The target is a DUF2190 family protein with this sequence: MPERRITVAKNYVEDGKTIEIVATTSLKSGDLVQVGDMFAVAVTDIAAGSAGTGIAEGVFSIPKLTTEDIAVGKKVYLKDNVVQTDATGSLPYVGVVWAPAANGDETVPVKING

The starting antibody Fv, numbered sequentially along each chain: VH: QVQLVQSGAEVKKPGSSVKVSCKASGGTIRNSHVSWVRQAPGQGLEWMGWILSMIDMTNYAQKFQGRVIITADESSNTAYMELNSLKSEDTAVYYCAKDKGLRAKPRDPDDHDALDIWGQGTMVTVSS VL: DIVLTQTPLSLPVSLGDQASISCRSSQSDPLDDSGDSFHWYLQKPGQSPKLLIYKASNRASGVPDRFSGSGSGTDFTLKISRVEAEDLGVYFCSQSDLGLRWTFGAGTKLELK

Structure prediction before any mutation:
């Protein structure tokens, strides 16, 4: 009901929690999807060529470069379907690390678009 | 462990509405699909719809579109299902059930979207 | 819409028998032919359904190893190697349609001869 804010700002559109994503290849629920310069997490499975809903905010467990220790607050970038702190090669920015991850860990909590 | 506890049985007249509650304990419903599934006496299971309250997204089975309203109150950790314009064929046990939620690791072989936690069911009887 | 056809609808057994239940889907999972969207539930008399097998072949926590699931594409099978009294009830297959919708089979009642 009131989640569409009736706010004092006349230029308000929406809360910005979700965005439409169009799958170029098939996607599974939970997949990290690049949308221009930002990322979203697929809510459901999405067939190639179809549109679906992506979550554009929040903290998600994202696959990481397993050899890397990553401290809270570090920026991470997408390379070869995992995130890492090294941005070399103009890699897409995913978000900031929300809790530390150690060498050997397969995932890291990331606040996307943060 | 997460548990889902539903409101008690209801007897309704045709044309009226019913609202069934599903309160979770031991974990949040916020990031899970909470589904409603009904079972008429002696019959199979029929999925009605779900809510993902984290993003206020609902999806309804075509059969119930326009008659069912699924909501959630995150502060009380409770989902609700309201079914309007009741008919005798709506007499059934109504279950809430949830999956694990959005996948923690996409494509993890141990992650799944099955409904692994079920409420005890709520009998709704529609009679004249 | 996905339609799931379970066979048989009634399966009379003696304790200790092997039991086999089939479920055929009208559509394969468009994103995976390994059965990731395909699950089995058991509903014992007077109880809520409980997850038995997820993703076609994976036993849920606490499910004995006499239960096994198999299949891919549109054809899925649940087997019980030695039926025990606690296994009696109605078995439902289910399939999600991209996580958007759920469909259940009509159920197979496993009952004593």
């Amino acid at each position: 009901m009131p989640e569409r804010r009736i706010t004092v700002a006349k230029n308000y559109v929406e809360d910005g929690k979700t965005i439409e994503i169009v799958a170029t290849t098939s996607l599974k629920s939970g997949d990290l999807v690049q949308v221009g310069d930002m990322f979203a997490v697929a809510v459901t499975d999405i067939a190639a060529g179809s549109a679906g809903t992506g979550i554009a905010e929040g903290v998600f467990s994202i696959p990481k470069l397993t050899t890397e220790d990553i401290a809270v607050g570090k920026k991470v970038y997408l390379k070869d379907n995992v995130v890492q702190t090294d941005a070399t090669g103009s890699l897409p920015y995913v978000g900031v690390v929300w809790a530390p991850a150690a060498n050997g860990d397969e995932t890291v909590p990331v606040k996307i678009n943060g | 462990q997460v548990q889902l506890v539903q409101s008690g049985a209801e007897v309704k007249k045709p044309g009226s509405s019913v609202k069934v509650s599903c309160k979770a304990s031991g974990g949040t419903i916020r990031n899970s699909h909470v589904s409603w599934v009904r079972q008429a006496p002696g019959q199979g299971l029929e999925w009605m719809g779900w809510i993902l309250s984290m993003i206020d997204m609902t999806n309804y089975a075509q059969k119930f579109q326009g008659r069912v309203i699924i909501t959630a109150d995150e502060s009380s950790n409770t989902a609700y299902m309201e079914l309007n314009s009741l008919k005798s064929e709506d007499t059934a046990v109504y279950y809430c059930a949830k999956d694990k939620g959005l996948r923690a690791k996409p494509r993890d072989p141990d992650d799944h979207d099955a409904l692994d936690i079920w409420g005890q069911g709520t009998m709704v009887t529609v009679s004249s | 819409d996905i339609v799931l056809t379970q066979t048989p609808l009634s399966l009379p057994v003696s304790l200790g028998d092997q039991a086999s239940i089939s479920c055929r889907s009208s559509q394969s999972d468009p994103l995976d032919d390994s059965g990731d969207s395909f699950h089995w539930y058991l509903q014992k008399p007077g109880q809520s359904p409980k997850l038995l097998i997820y993703k076609a072949s994976n036993r849920a926590s606490g499910v004995p190893d006499r239960f096994s699931g198999s299949g891919s594409g549109t054809d899925f099978t649940l087997k019980i190697s030695r039926v025990e009294a606690e296994d009696l009830g109605v078995y439902f297959c289910s399939q999600s349609d991209l996580g958007l919708r759920w469909t259940f089979g009509a159920g197979t009642k496993l009952e004593l001869k």

All structures and binding outcomes here are computational predictions, and none comes from an experiment.

## Design 1: light Asp36

With threonine in place of light Asp36, predicted association is about on par with the baseline, the starting Fv. A salt bridge to target Lys28 becomes a hydrogen bond, and heavy Arg107 stops resting against that lysine. A short, neutral polar partner appears adequate here, but the mutation is not kept.

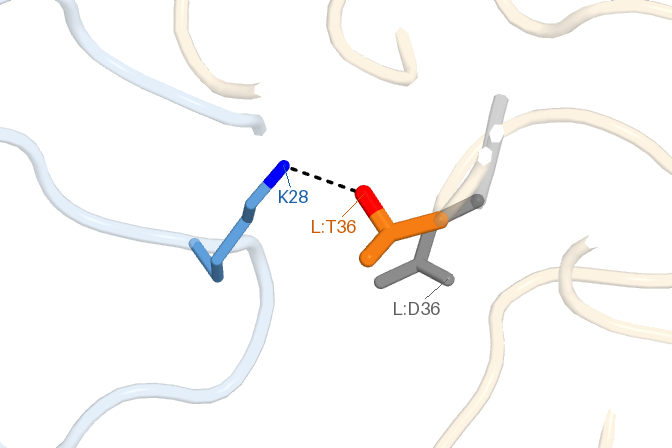
Threonine (orange) in place of light Asp36 (gray), with target Lys28 (blue). The close-ups each come from a single predicted structure, whose polar contacts are dashed; the discussion ignores those that don't recur across predictions.

## Design 2: heavy Leu102

The variant with phenylalanine in place of heavy Leu102 roughly keeps its predicted affinity. Leucine contacts target Val43, while the ring also reaches target Gly30, Val41 and Ile55. This hydrophobic patch seems to accept extra bulk without rewarding it, and the baseline stands.

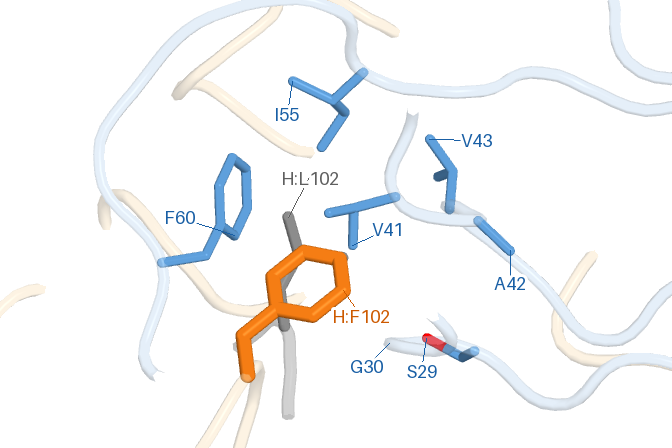
Phenylalanine in place of heavy Leu102, with target Gly30, Val41, Val43 and Ile55.

## Design 3: heavy Ile55, light Leu100

Leucine in place of heavy Ile55, with serine in place of light Leu100, is a predicted loss for binding. In the baseline, the isoleucine sits against target Thr18, Val43 and Ile55, and light Leu100 against target Thr44. The variant cannot be placed reliably, so altered branching and lost nonpolar surface are both only possible causes.

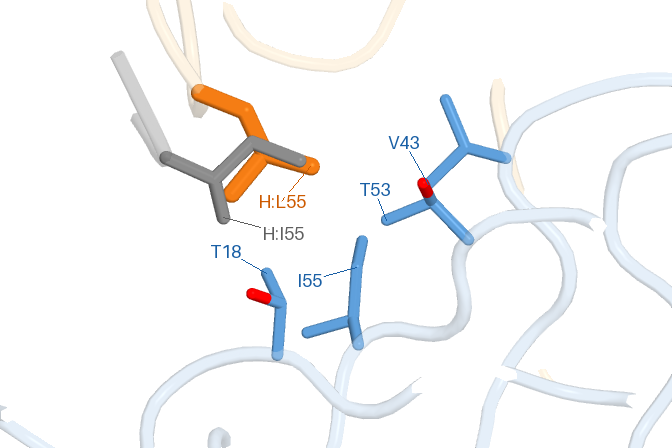
Leucine in place of heavy Ile55, with target Thr18, Val43 and Ile55.

## Design 4: heavy Trp50 and Pro106

Next to the baseline, the variant with glutamate in place of heavy Trp50 and valine in place of heavy Pro106 is predicted to bind worse. The tryptophan only grazes target Thr44, and the proline lies against target Gly30 and Asp31. With no dependable model of the new complex, neither mutation can be singled out.

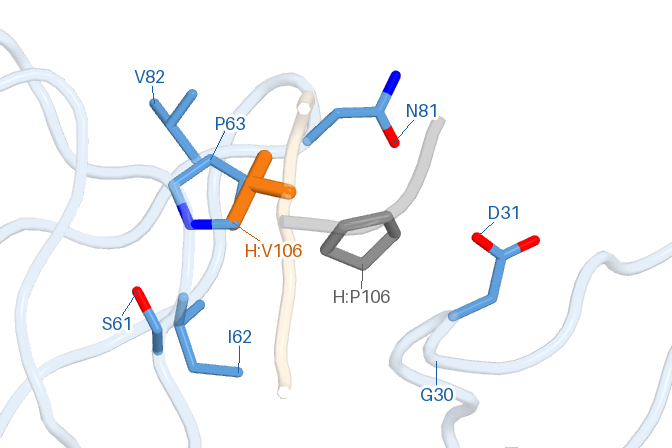
Valine in place of heavy Pro106, overlaid on the baseline pose with target Gly30 and Asp31.

## Design 5: heavy Pro106 and Arg107

With aspartate in place of heavy Pro106 and lysine in place of heavy Arg107, computed association is disfavored relative to the baseline. Arginine hydrogen-bonds to the target Ser26 backbone, leans on target Lys28 and pairs with target Asp31. Lysine keeps the charge but lacks the branched guanidinium group, while aspartate may repel target Asp31. The new contacts are uncertain.

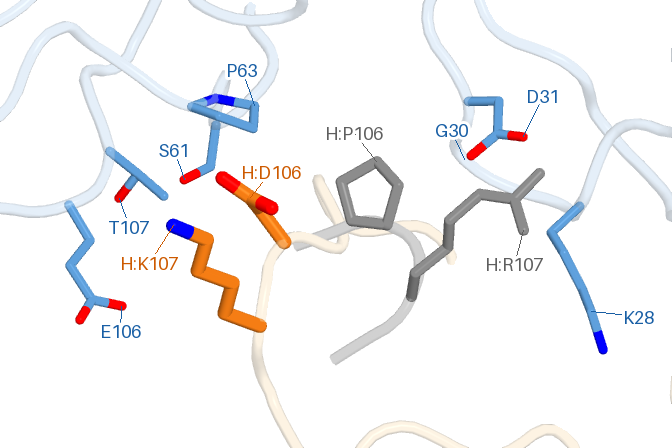
Aspartate and lysine in place of heavy Pro106 and Arg107, overlaid on the baseline pose with target Lys28, Gly30 and Asp31.

## Design 6: heavy Lys105

The variant with serine in place of heavy Lys105 loses predicted affinity. This CDR-H3 lysine forms a salt bridge with target Glu106 and contacts target Thr107. No clear binding mode emerges for serine, which is probably too short to reach them and carries no charge.

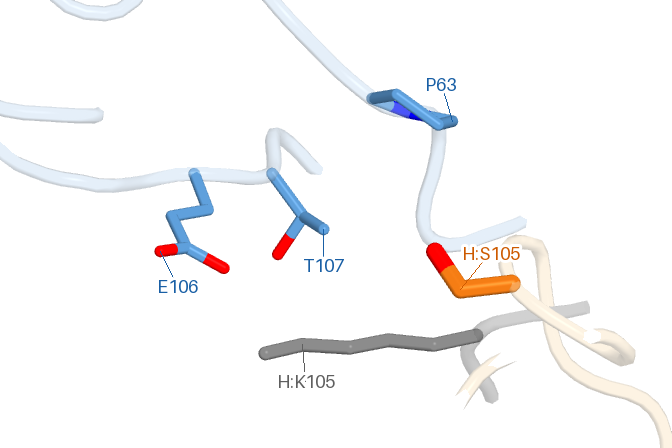
Serine in place of heavy Lys105, with target Glu106 and Thr107.

## Design 7: light Asp36

Glutamate in place of light Asp36 is a computed loss for binding. Aspartate pairs with target Lys28, whereas glutamate's contacts are unresolved. Since neutral threonine is tolerated and the longer acid is not, length may matter more here than charge.

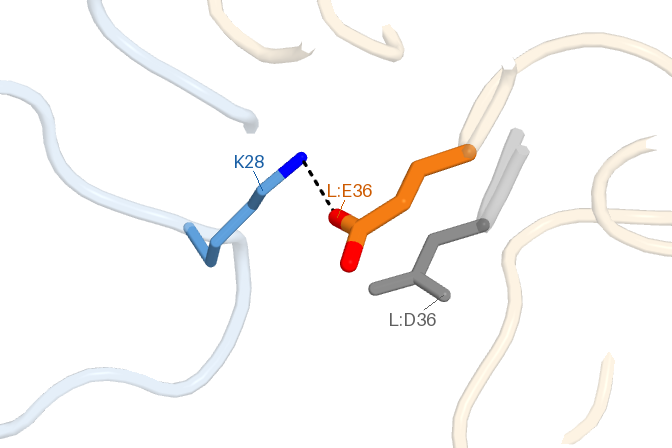
Glutamate in place of light Asp36, with target Lys28.

## Design 8: heavy Pro106

Compared with the baseline, the variant with only aspartate in place of heavy Pro106 is expected to bind worse. Its placement is uncertain, but proline's seat against target Gly30 and Asp31 suggests repulsion between the two acids. This mutation is unfavorable even without its partner from Design 5.

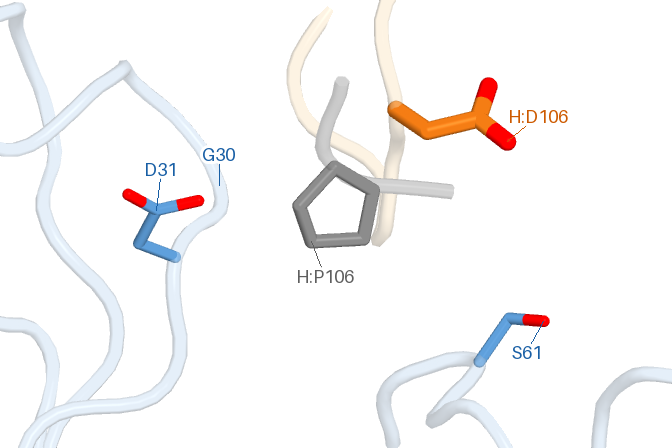
Aspartate in place of heavy Pro106, overlaid on the baseline pose with target Gly30, Asp31 and Ser61.

## Design 9: heavy Leu102 and Arg107

With valine in place of heavy Leu102 and asparagine in place of heavy Arg107, modelled association is less favorable than the baseline's. No trustworthy structure results. Both side chains shrink, so valine may fall short of target Val43, and neutral asparagine cannot reproduce arginine's salt bridge to target Asp31.

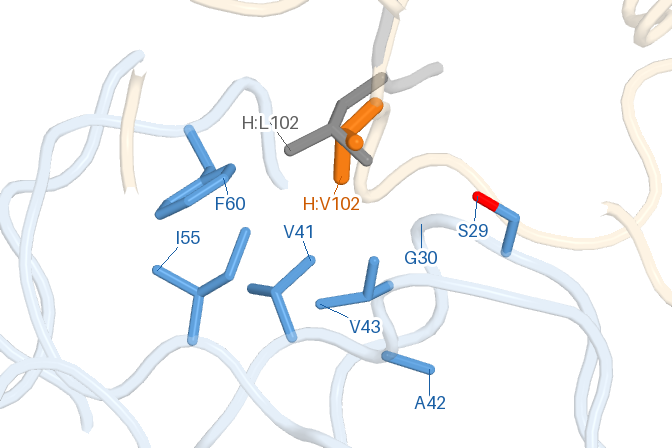
Valine in place of heavy Leu102, with target Val41, Val43 and Ile55.

## Design 10: heavy Ile55 and Met57

The variant with histidine in place of heavy Ile55 and asparagine in place of heavy Met57 loses computed affinity. The isoleucine covers target Thr18, Val43 and Ile55, and the methionine meets target Thr53. Polar replacements plausibly suit this largely nonpolar surface poorly, though their positions are not established.

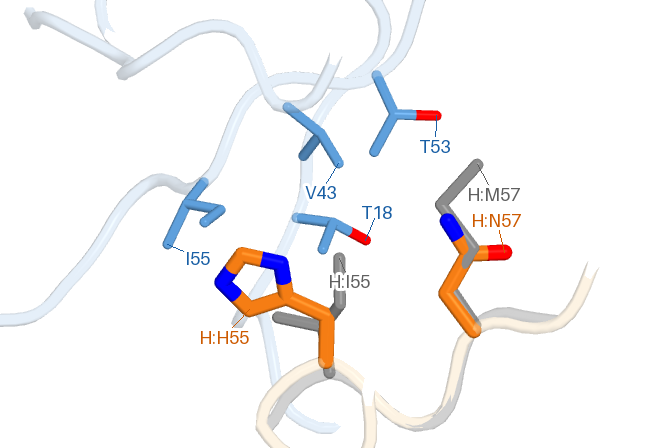
Histidine and asparagine in place of heavy Ile55 and Met57, overlaid on the baseline pose with target Thr18, Val43, Thr53 and Ile55.

## Design 11: light Leu98

Histidine in place of light Leu98 is a predicted setback for binding. This CDR-L3 leucine rests on target Asp45, and their backbones share a hydrogen bond. A rigid, polar ring might disturb that close fit, but the variant's geometry is too uncertain to tell.

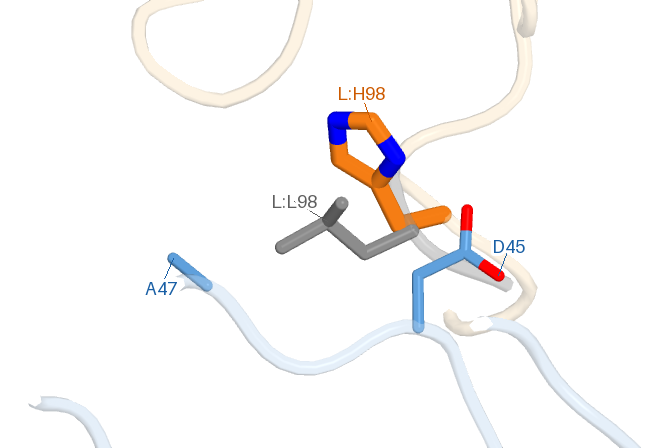
Histidine in place of light Leu98, with target Asp45 and Ala47.

## Design 12: heavy Ile55

Next to the baseline, the variant with methionine in place of heavy Ile55 is predicted to bind worse. Isoleucine's fit against target Thr18, Val43 and Ile55 gives way to an ill-defined complex. Methionine is also hydrophobic, so the compact, β-branched shape probably matters.

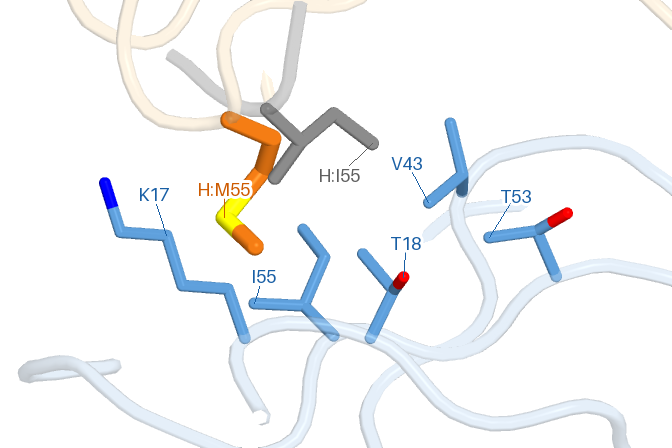
Methionine in place of heavy Ile55, with target Thr18, Val43 and Ile55.

## Design 13: heavy Asp56, light Leu31

With threonine in place of heavy Asp56 and phenylalanine in place of light Leu31, predicted association is weaker than the baseline's. The aspartate has no lasting target contact, while the leucine nestles among target Ser26, Asp45, Ile46 and Ala47. A ring could crowd that site, but the variant has no reliable structure, and either mutation may be responsible.

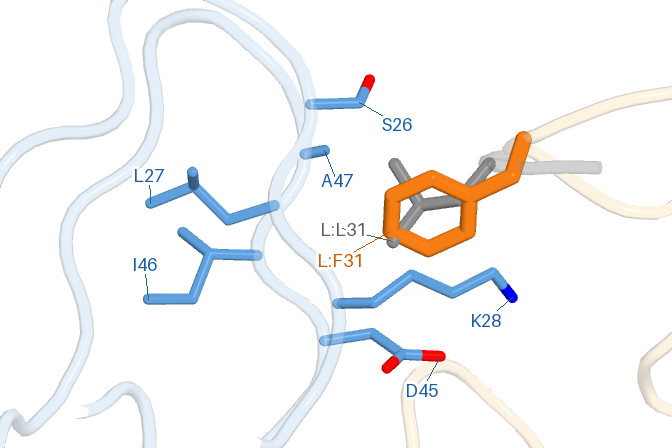
Phenylalanine in place of light Leu31, with target Ser26, Asp45, Ile46 and Ala47.

## Design 14: heavy Pro106, light Leu100

The variant with leucine in place of heavy Pro106 and lysine in place of light Leu100 gains predicted affinity. Where proline meets target Gly30 and Asp31, leucine reaches target Leu32, Pro63, Leu78 and Asn81, a mostly hydrophobic patch that should suit it. Light Lys100 retains the contact with target Thr44.

Other contacts shift as well. Heavy His33 and Lys105 gain hydrogen bonds to the backbones of target Val43 and Ser29, respectively, and heavy Ala104 meets target Leu32. Heavy Arg107 lets go of target Lys28 and Asp31. Removing proline may let CDR-H3 resettle, although neither mutation is tested alone. Both enter the new baseline.

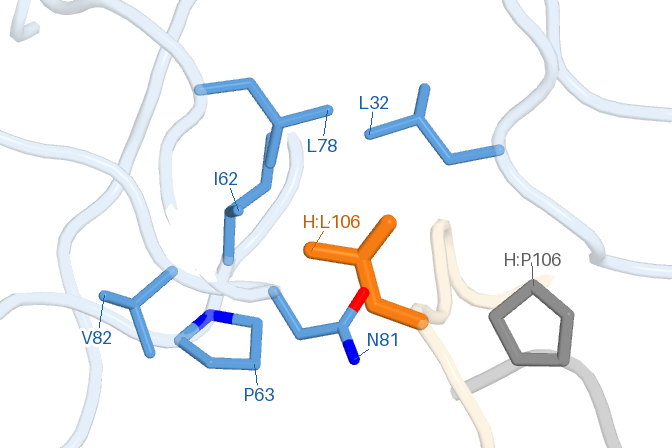
Leucine in place of heavy Pro106, with the old binder overlaid on the new pose beside target Leu32, Pro63, Leu78 and Asn81.

## Design 15: light Gly99

Asparagine in place of light Gly99 is a large predicted gain for binding. Its own contacts do not explain this: glycine skims target Thr44 and Asp45, and asparagine only the former. Elsewhere, salt bridges appear from light Lys100 to target Asp45 and from light Asp29 to target Lys28, and heavy Arg107 settles against target Asn81. Replacing flexible glycine may steady CDR-L3 and orient the neighboring lysine. The mutation joins the baseline.

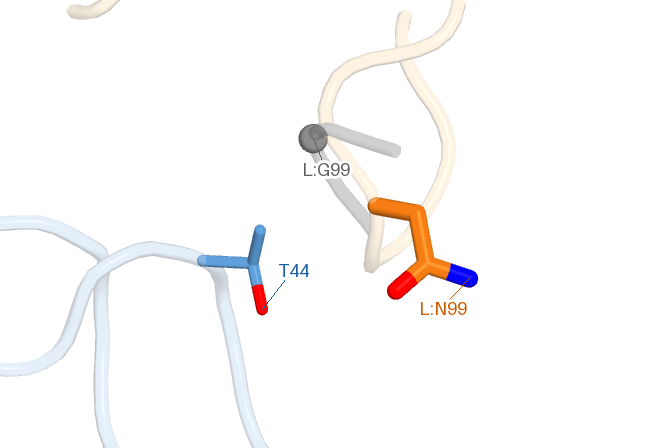
Asparagine in place of light Gly99, with target Thr44.

## Design 16: heavy Leu52, light Ala60

Against the baseline, the variant with valine in place of heavy Leu52 and phenylalanine in place of light Ala60 is predicted to bind better. Valine merely brushes target Val43, where leucine makes firm contact, and light position 60 has no consistent target contact before or after. Heavy Ala104 gains a backbone hydrogen bond with target Gly30. The benefit appears indirect and cannot be assigned to either mutation. Both are kept.

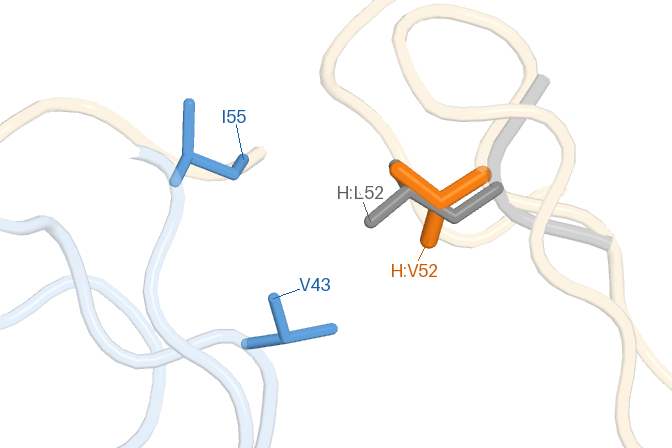
Valine in place of heavy Leu52, with target Val43 and Ile55.

## Design 17: heavy Val52, light Leu98

With methionine in place of both heavy Val52 and light Leu98, computed association is disfavored relative to the baseline. Heavy Met52 only grazes target Val43 and Ile55. Light Met98 preserves leucine's contacts with target Asp45 and extends to target Ile46 and Ala47.

Heavy Leu102 also reaches target Val41 and light Asp32 pairs with target Lys28, but light Lys100 lifts off target Ser29 and Thr44. That loss may outweigh the additions, though the contacts leave the cause open. Neither mutation is kept.

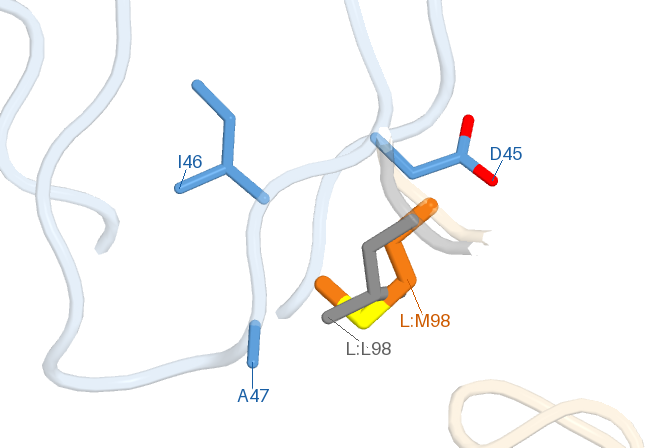
Methionine in place of light Leu98, with target Asp45, Ile46 and Ala47.

## What the predictions favor

Design 16 is the best overall, with far better predicted binding than the start and a confidently modelled interface. It carries heavy Val52 and Leu106 and light Phe60, Asn99 and Lys100.

Its sequence: VH: QVQLVQSGAEVKKPGSSVKVSCKASGGTIRNSHVSWVRQAPGQGLEWMGWIVSMIDMTNYAQKFQGRVIITADESSNTAYMELNSLKSEDTAVYYCAKDKGLRAKLRDPDDHDALDIWGQGTMVTVSS VL: DIVLTQTPLSLPVSLGDQASISCRSSQSDPLDDSGDSFHWYLQKPGQSPKLLIYKASNRFSGVPDRFSGSGSGTDFTLKISRVEAEDLGVYFCSQSDLNKRWTFGAGTKLELK

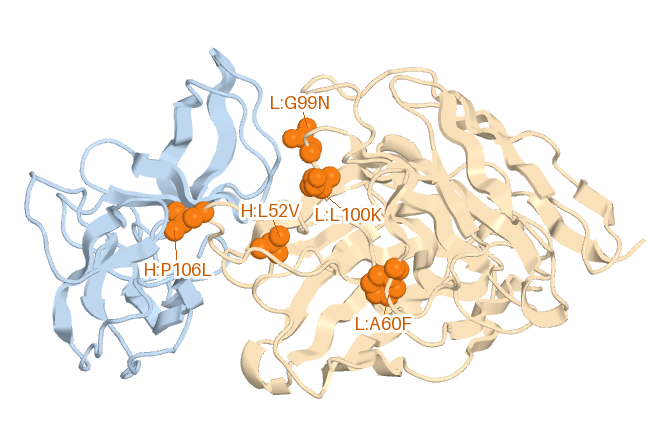
The final complex, with the target pale blue, the binder pale orange and the mutated side chains as orange spheres.

The predictions favor hydrophobic heavy-chain residues on two patches. Heavy Met54, Ile55, Met57 and Leu102 cover the surface around target Val43, Thr53 and Ile55, while heavy Leu106 meets target Leu32, Pro63 and Leu78. Hydrogen bonds to the target backbone from heavy His33, Ala104 and Lys105 accompany this packing.

On the light chain, they favor leucines at 31 and 98 beside target Asp45, and asparagine over glycine at 99. Complementary charges complete the modelled interface: light Asp29 and Asp36 with target Lys28, light Lys100 with target Asp45, and heavy Lys105, now paired with target Asp31.

Judged singly in the starting Fv, the predictions disfavor methionine at heavy 55, serine at heavy 105, aspartate at heavy 106, glutamate at light 36 and histidine at light 98. Preserving charge or hydrophobicity is not always enough when shape changes, and extra contacts alone need not improve predicted binding.